Biochemist: The target is the pilus biosynthesis protein PilZ from Pseudoalteromonadaceae, or possibly one domain of it, and the binder is a nanobody, numbered sequentially along its chain.

Target sequence: MQELLVDIEDQDELYRSYMPFLKSGGIFIKTNTRFDMGAAVSLRIMLPDALEEEEATGKVVWITPQGAQNSNPPGIGVSFDTEFELLNDKIVKLLGTALNHDKPTYTM

Starting design: QVQLVESGGGLVQAGGSLRLSCAASGFTYPIVFAYWYRQAPGKEREWVAAIEIGGGDTEYADSVKGRFTISRDNAKNTVYLQMNSLKPEDTAVYYCYVISGDDYWGQGTQVTVSA

The predicted pose of the binder on its target:
Amino acid sequence: MQELLVDIEDQDELYRSYMPFLKSGGIFIKTNTRFDMGAAVSLRIMLPDALEEEEATGKVVWITPQGAQNSNPPGIGVSFDTEFELLNDKIVKLLGTALNHDKPTYTM
Amino acid sequence: QVQLVESGGGLVQAGGSLRLSCAASGFTYPIVFAYWYRQAPGKEREWVAAIEIGGGDTEYADSVKGRFTISRDNAKNTVYLQMNSLKPEDTAVYYCYVISGDDYWGQGTQVTVSA
């Protein structure tokens, strides 16, 4: 099982990385390392302003290849294994509180 | 009660086309990602194509890029694989695979491409 270090610097990056439509949540990880679809991975995730890394396991469910024509960077989407619901809940809380009430928008 | 049923396989000459369908039913969670895999005799199952159901983004294995197109019809809960410019090396059993909370495999449909 390959281990990935994921440093999510701020809430905007967390928002862009988070995959809320998965049952147990997931994150997109920017990487040029090649993975097979369905591969098991181990994650060490530093969430914004966290003091300690979060540990998780999951599987590759999406791949953005190098040279993709959309504006997204190359990387993989990883679905968290079901035992990491507490991590998923923490991410939802980090995103929910910041998005709903206090953030100005750029006219759109 | 969850079912994935592939159809559309068959025998075709090299250079021809086929369209595979994967009809999904009985799911309690939305299907989020759908995929086609294939397995040729004596080989391991390999990924062919993926689609993110909500936004429609697609990705393909290098061996099929430009020839195969994955798509979906969300109203019919069905995923398709349009296979053009078929080659004998595309001969395999093709499997539908979906992620909907858990992951699920179809039973497969045989595609045979003659020279």

How does this design sit on the target?

Structural biologist: Every structure and ranking here is a computer prediction, with no laboratory measurement behind it. The binder lies across a strand bearing the target's Val61, Trp62 and Ile63. In CDR1, Val32 meets the target's Phe21, Phe33 rests against Met19, Val61 and Trp62, and Tyr35 touches Met37 and Val61 while hydrogen bonding to the Val61 backbone. Framework Trp47 also covers Met37. In CDR2, Ala50, Glu52, Asp57 and Glu59 surround the target's Trp62. In CDR3, Ile99 touches Val61 and Asp103 forms a salt bridge with the target's Lys59.

Biochemist: The first trial changes the binder's alanine 34 to glycine. What happens?

Structural biologist: It ranks about the same, so the starting design remains the parent, the best so far. Neither residue at this CDR1 position makes steady contact with the target, so the methyl group appears to matter little.

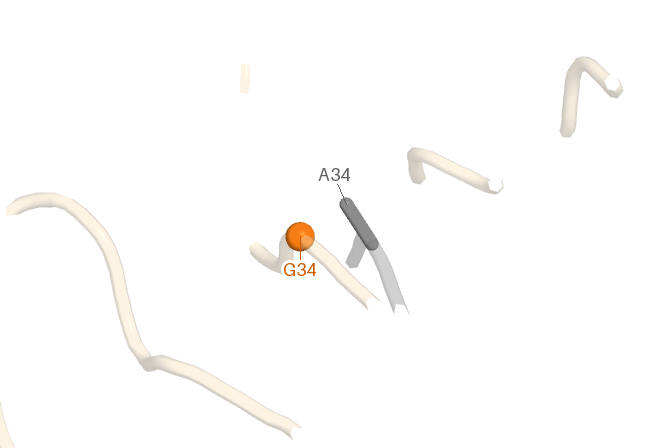
Alanine 34 to glycine, with no target residue near enough to draw; close-ups show the old side chain in gray, the new in orange and target residues in blue. The close-ups each come from a single predicted structure, whose polar contacts are dashed; the text follows the consensus of the predictions, so the two can differ.

Biochemist: What about tyrosine 97 to arginine, in CDR3?

Structural biologist: That ranks worse and is dropped. Tyr97 only grazes the target's Lys59, and with arginine the complex cannot be placed reliably. A positive charge near that lysine may be unfavorable, or the ring may support the binder's own structure.

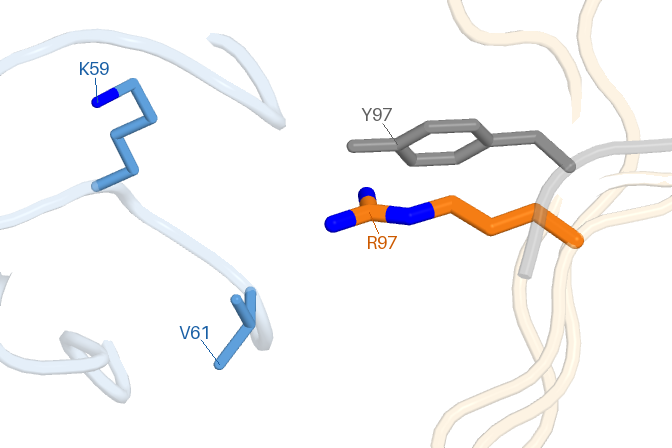
Tyrosine 97 to arginine, with the target's Lys59 and Val61.

Biochemist: And glycine 101 to aspartate, in the same loop?

Structural biologist: The ranking is essentially unchanged, and the parent stays. Gly101 just brushes the target's Lys23, whereas aspartate lies against it. Despite the opposite charges, no salt bridge appears, and the added contact brings no evident gain.

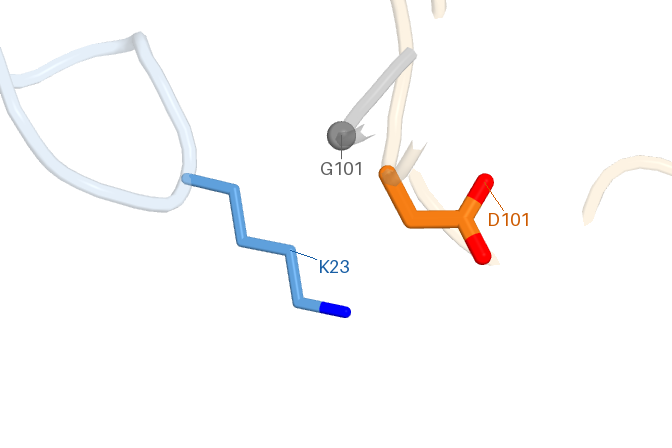
Glycine 101 to aspartate, with the target's Lys23.

Biochemist: How does glutamate 52 to lysine fare, in CDR2?

Structural biologist: It ranks higher and becomes the parent. Glutamate touches only the target's Trp62. Lysine keeps that contact, reaches Thr107 and hydrogen bonds to its backbone, although the binder's Phe33 loses touch with Val61. Lysine can donate a hydrogen bond where a charged glutamate cannot, which plausibly helps.

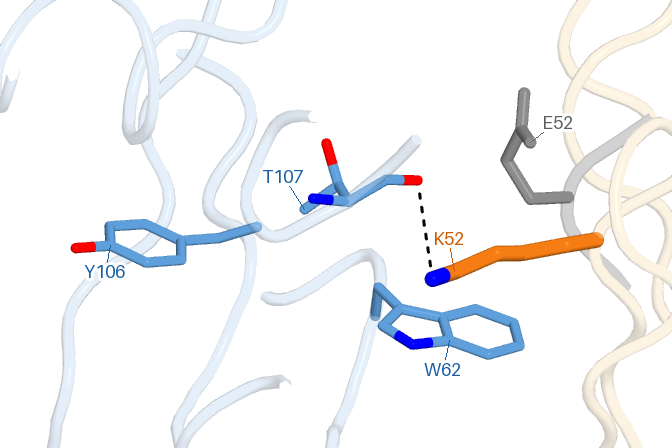
Glutamate 52 to lysine, with the target's Trp62, Tyr106 and Thr107.

Biochemist: Then the same position goes from lysine 52 to histidine.

Structural biologist: Histidine ranks better than lysine and is carried forward. It gives up the packing against Thr107 but keeps the backbone hydrogen bond and the Trp62 contact. A rigid ring may hold a donor in place more easily than a flexible chain. Other contacts move too: the binder's Tyr29 gains Phe21, Phe33 trades Met19 for Thr107, and Tyr35 loses Met37. The gain may therefore not be purely local.

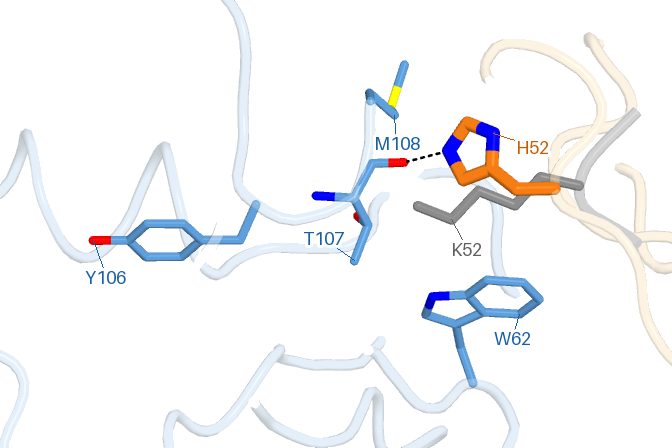
Lysine 52 to histidine, with the target's Trp62, Tyr106, Thr107 and Met108.

Biochemist: What does phenylalanine 33 to tyrosine do, in CDR1?

Structural biologist: It ranks far lower, so phenylalanine stays. In the parent, the ring nestles among the target's Phe21, Trp62 and Thr107. With tyrosine, no trustworthy arrangement emerges. I infer that this largely nonpolar spot has no room or partner for a hydroxyl.

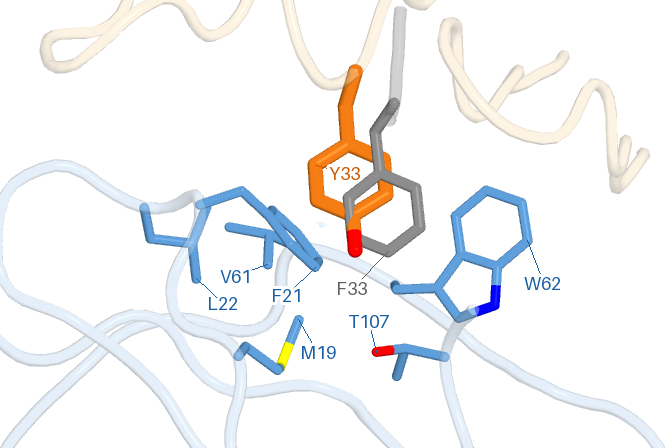
Phenylalanine 33 to tyrosine, with the target's Met19, Phe21, Leu22, Val61, Trp62 and Thr107.

Biochemist: And histidine 52 to asparagine?

Structural biologist: The variant ranks below the parent, which keeps histidine. Asparagine still touches Trp62 and bonds to the Thr107 backbone, but the binder shifts. Its Tyr29 and Phe33 leave the target's Phe21, Pro30 arrives there, and Phe33 picks up Met19 and Val61. The hydrogen bond alone does not seem to account for histidine's advantage, so ring shape probably counts too.

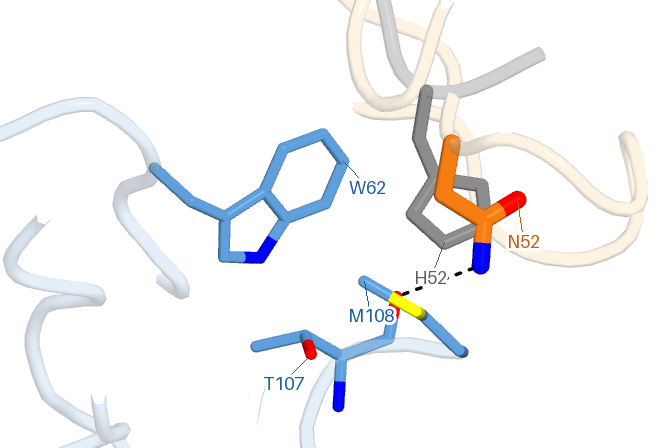
Histidine 52 to asparagine, with the target's Trp62, Thr107 and Met108.

Biochemist: How about isoleucine 99 to valine, in CDR3?

Structural biologist: It ranks much worse and is set aside. In this parent, Ile99 leans on the target's Leu22, while the valine variant has no dependable placement. Valine is only one carbon smaller, which suggests that the hydrophobic contact needs isoleucine's full reach.

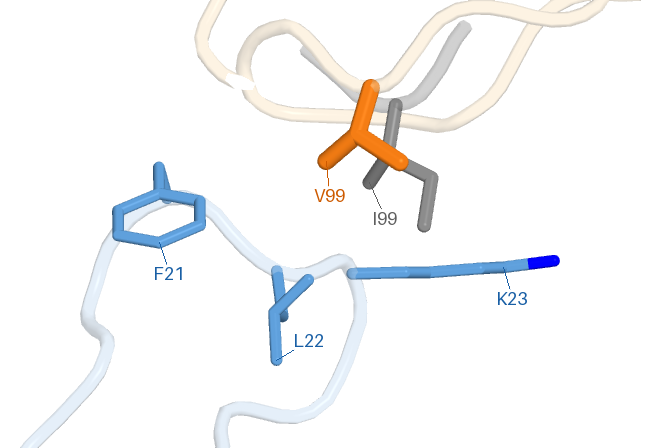
Isoleucine 99 to valine, with the variant laid onto the earlier design's pose beside the target's Phe21, Leu22 and Lys23.

Biochemist: What comes of glycine 101 to tyrosine?

Structural biologist: This one ranks far higher and takes over as parent. Glycine offers just a backbone hydrogen bond to the backbone of the target's Phe21. Tyrosine makes such a bond with Lys23 instead, and packs against both Leu22 and Lys23. A broad ring can cover leucine and the hydrocarbon part of lysine, which may explain why it helps where aspartate does not.

CDR1 resettles as well. Phe33 regains Met19 and Val61, and Tyr35 regains Met37, while Tyr29 leaves Phe21, Val32 leaves Met108 and Phe33 leaves Thr107.

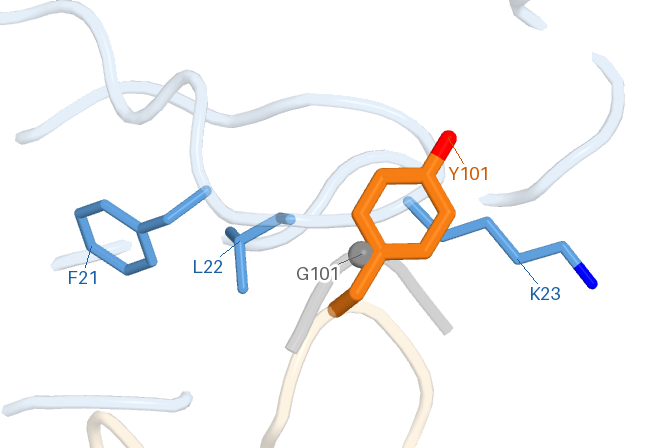
Glycine 101 to tyrosine, with the target's Phe21, Leu22 and Lys23.

Biochemist: Back in CDR1, what about tyrosine 35 to phenylalanine?

Structural biologist: The design ranks far worse, and tyrosine is retained. Tyr35 sits against the target's Met37 and Val61 and hydrogen bonds to the Val61 backbone. Phenylalanine removes only the hydroxyl, yet the binding mode becomes uncertain. That points to the hydrogen bond as an anchor on the target's strand.

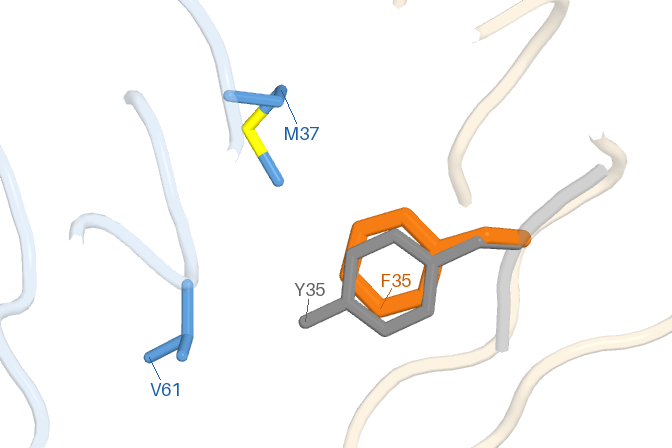
Tyrosine 35 to phenylalanine, with the target's Met37 and Val61.

Biochemist: And phenylalanine 33 to threonine?

Structural biologist: Threonine ranks much lower, leaving the parent in place. Phe33 now spans the target's Met19, Phe21, Val61 and Trp62, and the variant yields no convincing complex. A small, partly polar side chain probably cannot fill that hydrophobic patch.

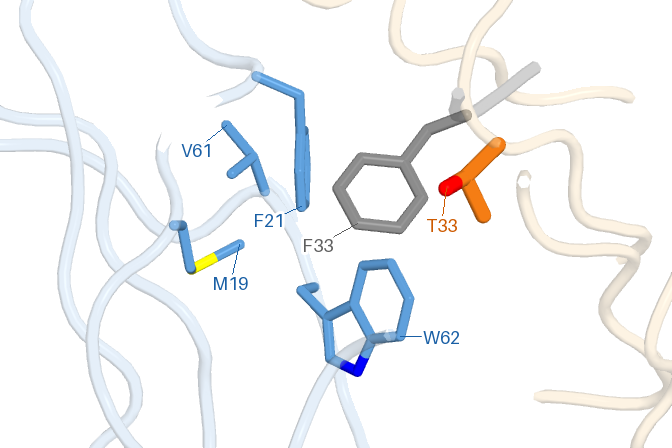
Phenylalanine 33 to threonine, with the target's Met19, Phe21, Val61 and Trp62.

Biochemist: What if the edit is phenylalanine 33 to tryptophan?

Structural biologist: That also ranks far below the parent and is discarded. No reliable model shows tryptophan taking over phenylalanine's contacts. Taken with tyrosine and threonine, it suggests a site that wants a nonpolar ring of closely matched size.

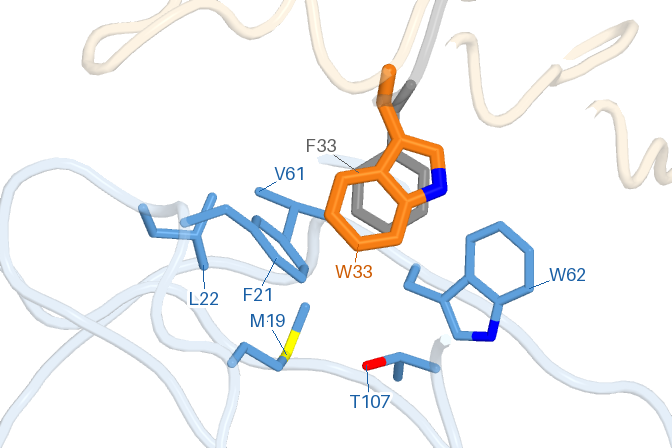
Phenylalanine 33 to tryptophan, with the target's Met19, Phe21, Leu22, Val61, Trp62 and Thr107.

Biochemist: How does tyrosine 35 to serine compare?

Structural biologist: It ranks far worse, so Tyr35 stays. The binder's position is again unresolved. Serine has a hydroxyl but is probably too short to reach the Val61 backbone or cover Met37. Since phenylalanine also ranks poorly, the position seems to need ring and hydroxyl together.

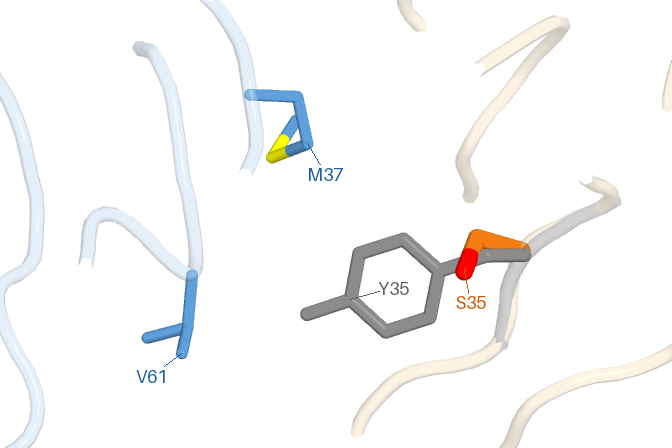
Tyrosine 35 to serine, with the variant laid onto the earlier design's pose beside the target's Met37 and Val61.

Biochemist: What happens with tyrosine 101 to glutamate?

Structural biologist: The variant ranks far lower and is not kept. Glutamate still touches the target's Lys23, but the Leu22 contact and the backbone hydrogen bond disappear. The binder shifts, bringing its Tyr29 to Phe21 and Lys23, while Tyr35 loses its packing against Val61, Trp47 leaves Met37 and Asp102 no longer lies against Lys23. As with aspartate, an opposite charge seems a poor substitute for aromatic surface here.

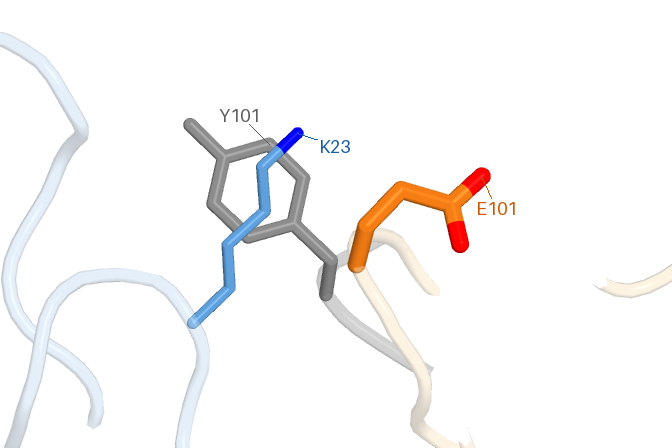
Tyrosine 101 to glutamate, with the old binder laid onto the new pose beside the target's Lys23.

Biochemist: And histidine 52 to methionine?

Structural biologist: Methionine ranks much worse, so histidine remains. It touches the target's Trp62 and Thr107, but its side chain cannot donate a hydrogen bond, and the bond to the Thr107 backbone is lost. The binder's Asp102 also stops packing against Lys23. Together with the other variants here, this suggests that the bond matters, even though it is not sufficient.

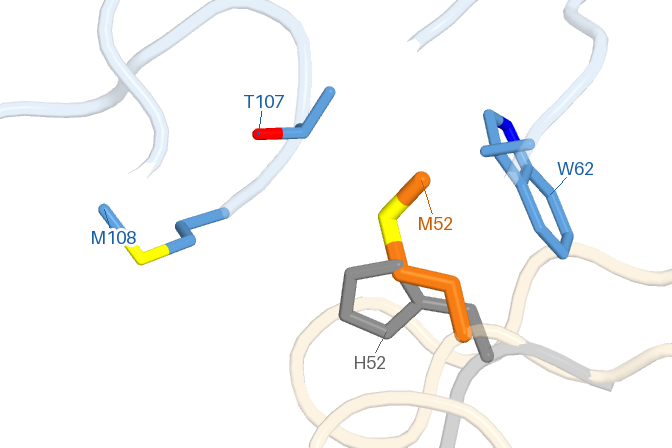
Histidine 52 to methionine, with the target's Trp62, Thr107 and Met108.

Biochemist: Elsewhere in CDR2, what about aspartate 57 to arginine?

Structural biologist: It ranks far below the parent and is rejected. Aspartate rests against the target's Trp62 and hydrogen bonds to Asn70. Arginine abandons both to contact Met108 and bond to its backbone. The binder moves, and His52 loses its bond to Thr107. The new contacts apparently do not repay those losses.

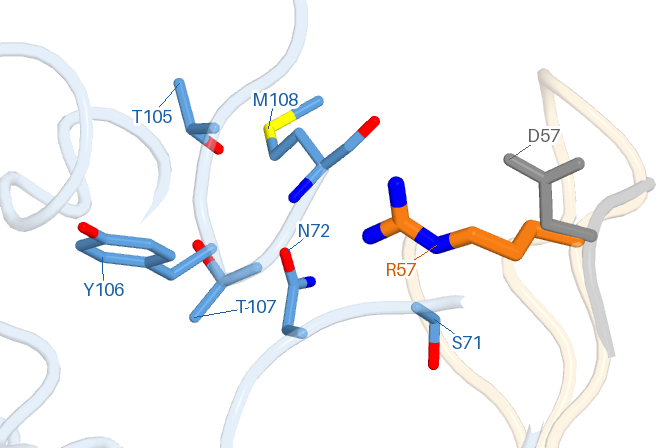
Aspartate 57 to arginine, with the old binder laid onto the new pose beside the target's Ser71, Asn72, Thr105, Tyr106, Thr107 and Met108.

Biochemist: And aspartate 57 to tryptophan?

Structural biologist: That ranks lower, and aspartate stays. Tryptophan lies against the target's Trp62, Gln69 and Asn70 but makes no hydrogen bond to Asn70. Both replacements lose that bond, so it may be worth more than extra bulk.

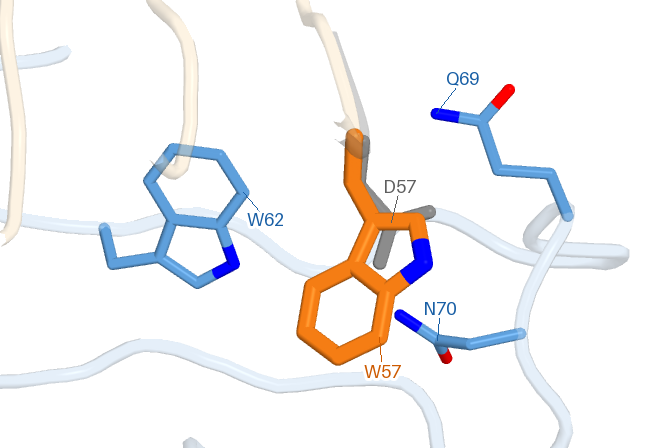
Aspartate 57 to tryptophan, with the target's Trp62, Gln69 and Asn70.

Biochemist: Which design comes out best overall?

Structural biologist: The one carrying glutamate 52 to histidine, reached by way of lysine, and glycine 101 to tyrosine. It ranks far above the start and its predicted interface is confident, though whether it really binds is unknown.

Final design: QVQLVESGGGLVQAGGSLRLSCAASGFTYPIVFAYWYRQAPGKEREWVAAIHIGGGDTEYADSVKGRFTISRDNAKNTVYLQMNSLKPEDTAVYYCYVISYDDYWGQGTQVTVSA

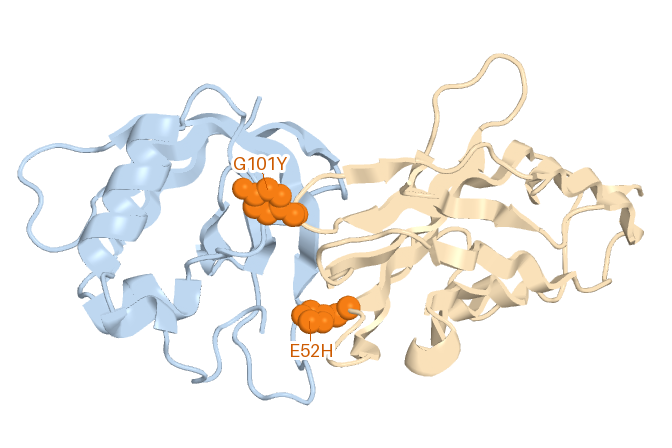
The whole final complex, with the target in pale blue, the binder in pale orange and side chains that differ from the start as orange spheres.

Biochemist: So what does this target want from a binder?

Structural biologist: The predictions favor a closely fitted hydrophobic core with well-placed hydrogen bonds around it. The binder's Phe33 fills the patch formed by the target's Met19, Phe21, Val61 and Trp62. Tyr35 supplies a ring against Met37 and a hydroxyl for the Val61 backbone, and Ile99, which ends up against Val61, supplies hydrophobic reach.

Beside the target's Trp62, they favor a hydrogen-bonding ring at binder position 52, directed at the Thr107 backbone, and a short acceptor at 57 for Asn70. At 101 they favor tyrosine lying across the target's Leu22 and Lys23, with neighboring Asp102 providing the salt bridge to Lys23.

They argue against resizing Phe33 or adding a hydroxyl to it, trimming Tyr35 or Ile99, and putting arginine at 97. They also disfavor giving up the hydrogen bonds at 52 and 57 for bulk, or replacing the ring at 101 with an acid just because a lysine is nearby.